# Minibinder mutations against NADH-quinone oxidoreductase subunit C

The target was NADH-quinone oxidoreductase subunit C from Clostridia.

Target sequence: MEREYKNSDVKLKESLESAFGEKVKVENTRPHRLFVTVSRDDALEVVKFLNEKHGLTYVSTITGLDAEDHYEVIYHFLIENTSLSVRAVIPKEDKPWVDSIVHIIPGADLYEREIKDLLGIYPKGHPNPSRQTLPDDWPEDEYPLRKDWPAKERGIR

Starting binder sequence: QIEYLIPILARKASRFSDPEDGEGLDEIIKQAFRDEDVIRRFLDVLRRQPGVTEELVEYYRRRLLQ

A model of the two together, with the target as the first chain:
Amino acid sequence: MEREYKNSDVKLKESLESAFGEKVKVENTRPHRLFVTVSRDDALEVVKFLNEKHGLTYVSTITGLDAEDHYEVIYHFLIENTSLSVRAVIPKEDKPWVDSIVHIIPGADLYEREIKDLLGIYPKGHPNPSRQTLPDDWPEDEYPLRKDWPAKERGIR
Amino acid sequence: QIEYLIPILARKASRFSDPEDGEGLDEIIKQAFRDEDVIRRFLDVLRRQPGVTEELVEYYRRRLLQ
């Protein structure tokens, strides 16, 4: 017996656009696949909204990207049968950060620590943002997924 | 060195049974690994992850080595 989904991809897209207006760019790239782009400053509010209004509780993984002129943190969520990614756009600055979502989605814990290790993006409000992924003796100011790390080993600069 | 990233990225790739749901992950892996030898080691580690099929490994092989 199949039941109709309460939070279809069409309904999720309309809901996000209604709630956030121009703060979000929502792309329904194919059936059951949404890609949501948002400023770092608004990302936590979007995650809260999805949790409270649409039953978001599960994160598959979190990836980070150095996009040359900015950083991204991409949350890969699943709501019913819809794969929904939230891309938080982060300005390149000395101490880049995102708000932690761990209090909404506990499964984000280790992924946020991983992003801090690999890209140096600080999860504000994380209860224990300690080293998790890289070896203990890895230099603290070296982030292996940044394009500038170290330029000679990556052949970029 | 960079080889510390192999199991990390292989585990991330293994979480998407439909690799199109992890769109962009192949670009992240290309940025991390430049040498074909390192990419092939990544594919070997990916193959050993739980639930990973040869179809998923071939998807990444095509995108990373071509």

All structures and binding effects described here were computed, not measured.

## Trial 1: aspartate in place of Glu20, phenylalanine in place of Asp21

Binder Glu20 and Asp21 formed salt bridges with target Arg30, and their backbones hydrogen-bonded to target Arg30 and Arg33, respectively. The mutations were expected to weaken the complex and were dropped. No reliable pose emerged, perhaps because shortening one acid and removing the other disrupted the charge pairing.

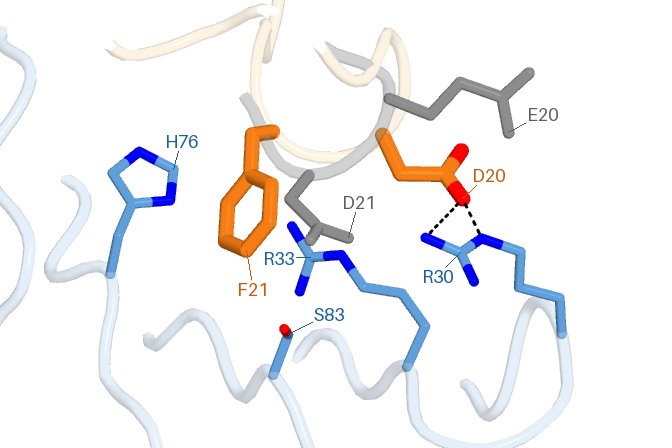
Asp20 and Phe21 (orange) and the old side chains (gray), with target Arg30 and Arg33 (blue). In every panel, a dashed line is a polar contact in that particular model; the text counts only contacts that most of the models share.

## Trial 2: arginine in place of Leu5, glutamate in place of Ile8

In the binder's first helix, Leu5 rested on target Pro144 and Ile8 on target Thr133. The substitutions reduced predicted affinity and were discarded. The binder's placement became uncertain; burying charges where hydrophobic side chains had sat was probably costly.

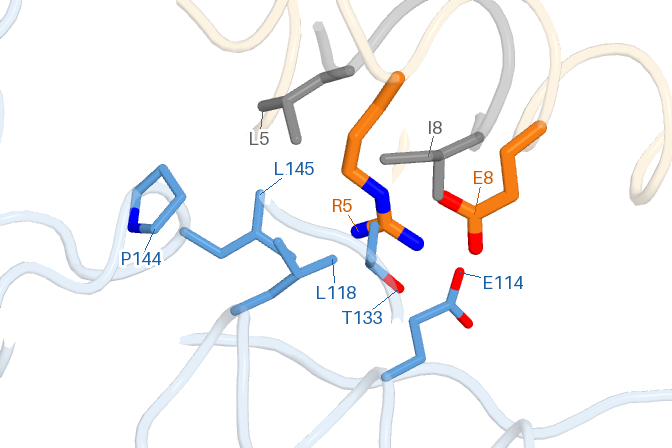
Arg5 and Glu8 with target Leu118, Thr133 and Pro144.

## Trial 3: arginine in place of Glu27

Glu27, in the binder's second helix, had no lasting target contact. The variant's modelled binding roughly matched the parent sequence, which stayed. Arg27 reached target Leu65, a gain possibly offset by binder Glu20 losing its backbone hydrogen bond to target Arg30.

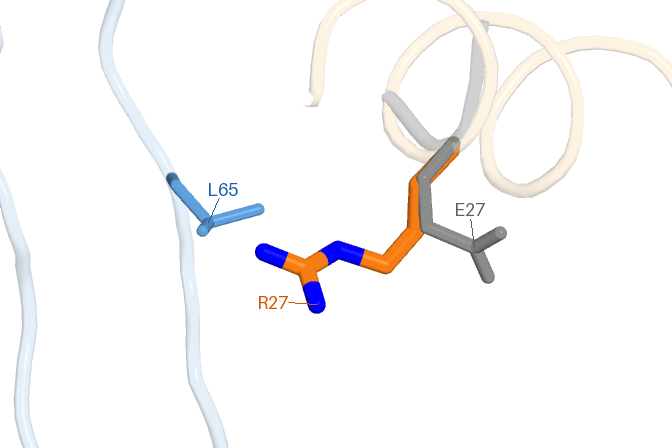
Arg27 with target Leu65.

## Trial 4: lysine in place of Phe16, isoleucine in place of Leu25

Binder loop residue Phe16 lay against target Thr61 and His76, while Leu25 grazed target Thr63. The pair was predicted to bind more loosely and was dropped. No dependable pose remained. Trading aromatic packing for a charge was a plausible cause, though neither mutation was tested alone.

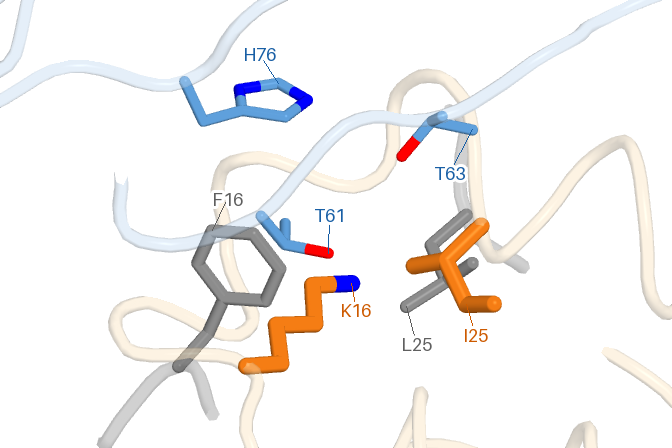
Lys16 and Ile25 with target Thr61, Thr63 and His76.

## Trial 5: phenylalanine in place of both Tyr4 and Asp18

Binder Tyr4 touched target Pro135 and Trp138; Asp18, in the loop, had no steady partner. The mutations were expected to strengthen the complex, and both entered the parent sequence. The pose shifted, Phe4 added target Leu134, and Phe18 lay against target Arg30. A less polar ring may have suited the hydrophobic patch, and aromatic rings can stack on arginine, but their contributions were not separated.

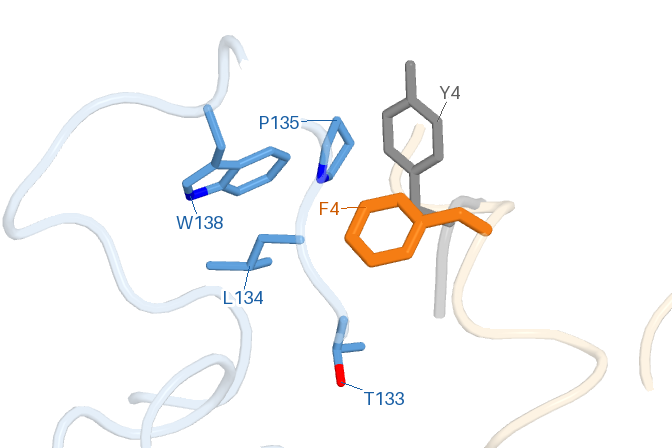
Phe4 with target Leu134, Pro135 and Trp138.

## Trial 6: arginine in place of Glu27

Binder Glu27 still lacked a steady partner in the new parent sequence. The substitution was about neutral for predicted affinity and was not kept. Arg27 sat near the like charge of target Lys147, perhaps cancelling a new salt bridge between binder Arg11 and target Glu114.

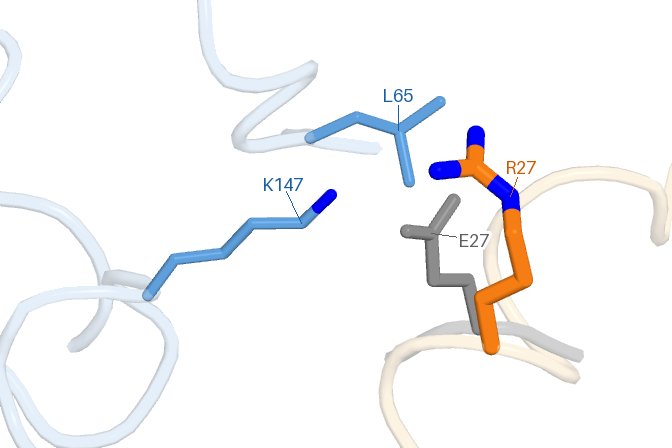
Arg27 with target Leu65 and Lys147.

## Trial 7: tyrosine in place of Arg34

Binder loop residue Arg34 touched target Lys152 despite their like charges. Computed binding came out about level, leaving the parent sequence unchanged. Tyr34 made no lasting contact, so relief from repulsion may have been balanced by lost packing.

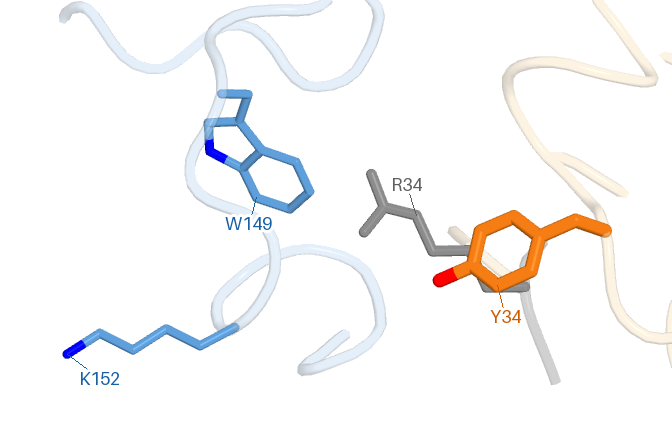
Tyr34 with target Trp149 and Lys152.

## Trial 8: leucine in place of Lys12, tryptophan in place of Phe18, methionine in place of Ala32

Binder Lys12 paired with target Glu114 and hydrogen-bonded to the target's Ile62 backbone; Phe18 touched target Arg30, and Ala32 had no regular partner. Predicted binding was hardly distinguishable from the parent sequence, which was retained. In a shifted pose, Leu12 met target Glu114 and Leu118, Trp18 added target Arg33 and Ser83, and Met32 brushed target Pro144 and Leu145. These contacts, and a salt bridge from binder Arg11 to Glu114, may have compensated for the lysine.

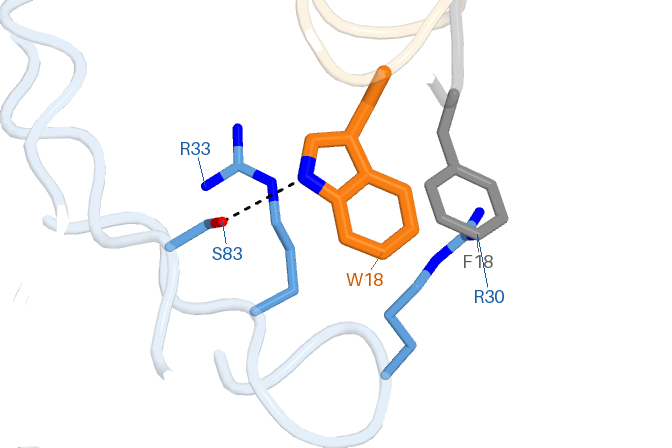
Trp18 with target Arg30, Arg33 and Ser83.

## Trial 9: tryptophan in place of Glu27

Binder Glu27 again began without a stable contact. This mutation was expected to weaken the complex and was discarded. Trp27 leaned on target Lys147, and binder Arg11 paired with target Glu114; these gains did not explain the loss.

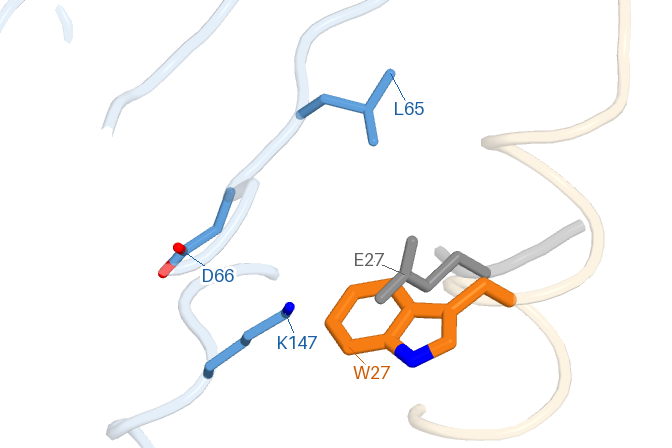
Trp27 with target Leu65, Asp66 and Lys147.

## Trial 10: asparagine in place of Gln31, serine in place of Asp35

Binder Gln31 hydrogen-bonded to the target's Arg146 backbone and touched its Lys147, while Asp35 had no steady contact. The substitutions enhanced predicted affinity and were carried forward. Asn31 only grazed Lys147, Ser35 found no partner, and binder Ile8 reached target Glu114. The contacts offered no clear explanation.

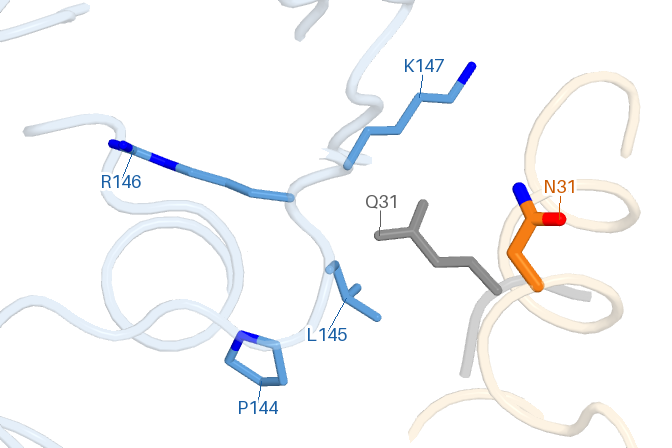
Asn31 with target Arg146 and Lys147.

## Trial 11: leucine in place of Arg15

Binder Arg15, in the first helix, hydrogen-bonded to the target's Tyr58 and Ser60 backbone, and rested against its Ser60 and Thr61. Modelled binding showed a gain over the parent sequence, and leucine was adopted. Leu15 kept only Thr61, while binder Lys12 gained a hydrogen bond to that threonine and binder Asp21 a salt bridge to target Arg30. A smaller, uncharged side chain may have let these residues settle better.

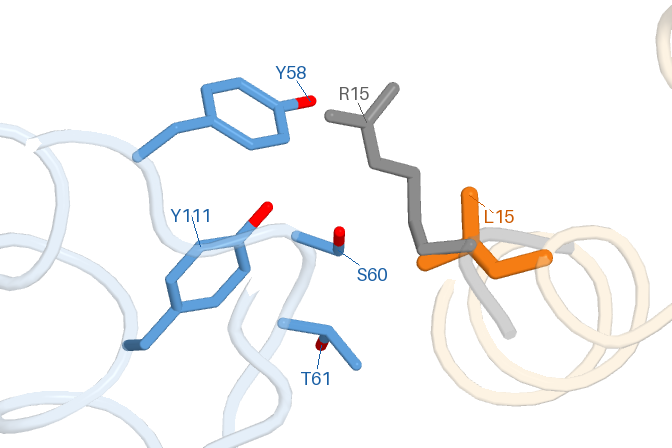
Leu15 with target Tyr58, Ser60 and Thr61.

## Trial 12: tyrosine in place of Leu5, lysine in place of Glu23

Binder Leu5 contacted target Leu118; Glu23 lay on target Phe35 and formed a salt bridge with target Arg87. The variant was predicted to bind far more loosely and was dropped. It could not be placed with confidence. Lys23 may have repelled Arg87, and Tyr5 may have been too bulky.

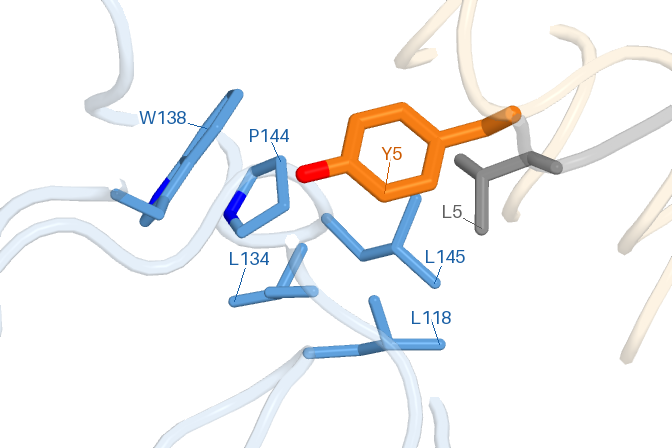
Tyr5 with target Leu118, Trp138 and Pro144.

## Trial 13: phenylalanine in place of Asp21, tryptophan in place of Glu23, methionine in place of Leu25

Binder Asp21 paired with target Arg30 and Arg33, Glu23 engaged target Phe35 and Arg87, and Leu25 skimmed target Thr63. The mutations were expected to strengthen the complex, and all were kept. Phe21 lay against Arg30, Arg33 and Phe35, while Met25 still only skimmed Thr63. Trp23 spread across the target's strands at Phe35, Val36, Ile74, Ser85 and Arg87. This broad packing plausibly outweighed the lost salt bridges.

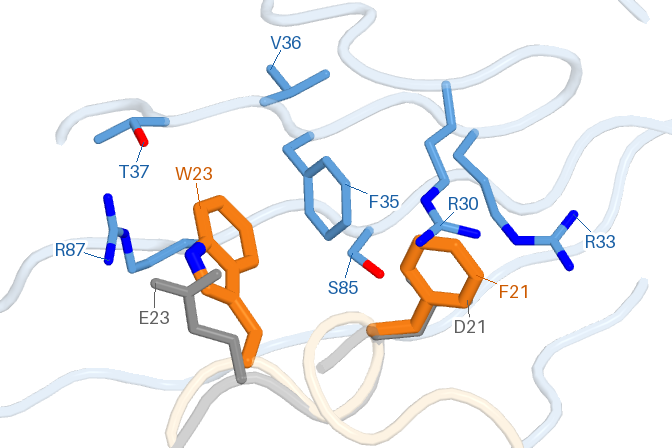
Trp23 and Phe21 with target Arg30, Arg33, Phe35 and Arg87.

## Trial 14: isoleucine in place of Leu9

Binder Leu9 made glancing contact with target Leu145. The substitution was essentially neutral for predicted affinity and was not adopted. Ile9 touched Leu145 just as lightly, suggesting that branching mattered little here.

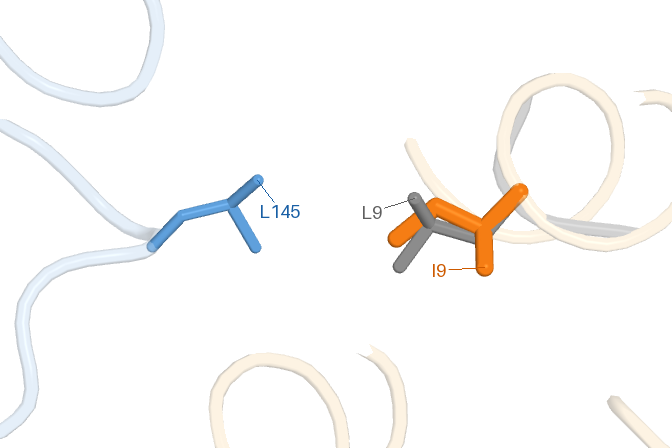
Ile9 with target Leu145.

## Trial 15: phenylalanine in place of Glu20, leucine in place of Asn31

Binder Glu20 paired with target Arg30, and Asn31 now hydrogen-bonded to the target's Asp66 backbone and Lys147. Computed binding showed a large loss, so the parent sequence stayed. Phe20 touched target Arg33 and Leu31 touched Lys147, but the polar bonds vanished, and binder Phe21 lost both arginines. Either mutation could have been responsible.

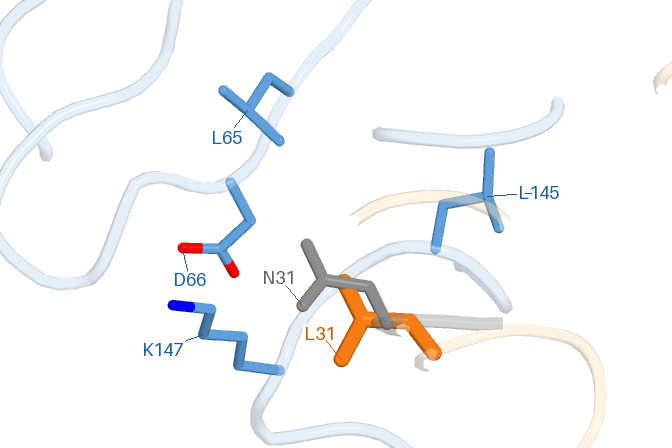
Leu31 with target Asp66 and Lys147.

## Trial 16: aspartate in place of Phe21

Binder Phe21 rested on target Arg30, Arg33 and Phe35. Restoring aspartate was predicted to tighten binding, and the mutation was kept. Asp21 regained salt bridges to both arginines and a backbone hydrogen bond to Arg33. Charge pairing apparently suited this site better than a ring, implying that the gain in trial 13 came from Trp23, Met25 or both.

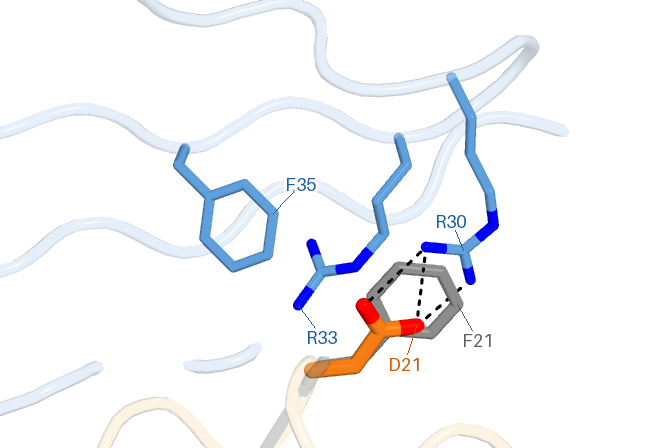
Asp21 with target Arg30, Arg33 and Phe35.

## The final design and what the target favored

The best design came from trial 16 and was predicted to bind far better than the start, with a confidently modelled interface. It carried the new residues Phe4, Leu15, Phe18, Trp23, Met25, Asn31 and Ser35.

Final sequence: QIEFLIPILARKASLFSFPEDGWGMDEIIKNAFRSEDVIRRFLDVLRRQPGVTEELVEYYRRRLLQ

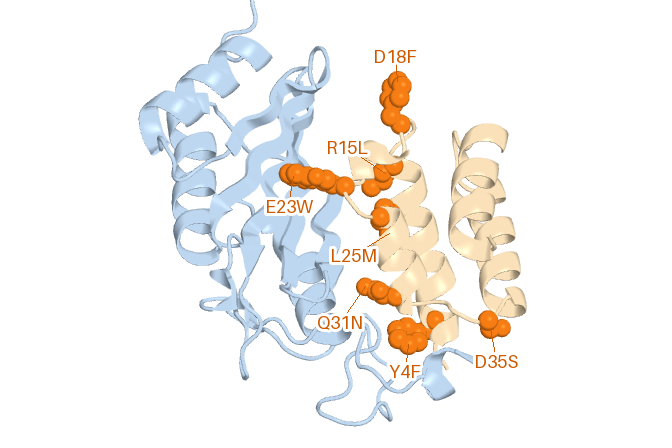
The final complex, with the target pale blue, the binder pale orange and the mutated side chains as orange spheres.

The predictions favored hydrophobic side chains along the binder's first helix: Ile2 on target Trp149, Phe4 and Leu5 around target Leu118, and Leu15 on target Thr61. Among them, Lys12 paired with target Glu114. In the loop, they favored aromatic Phe16, Phe18 and Trp23 on target His76, Arg30 and Phe35, respectively, with acidic Asp21 facing target Arg30 and Arg33. In the second helix, they favored hydrophobic Ile28 over target Thr63 to Leu65 and polar Asn31 beside target Asp66 and Lys147.

The predictions argued against tryptophan at binder position 27 and phenylalanine at 21. Less certainly, because the mutations came in pairs, they also disfavored charges at 5, 8 and 16, tyrosine at 5, lysine at 23, and hydrophobic residues at 20 and 31.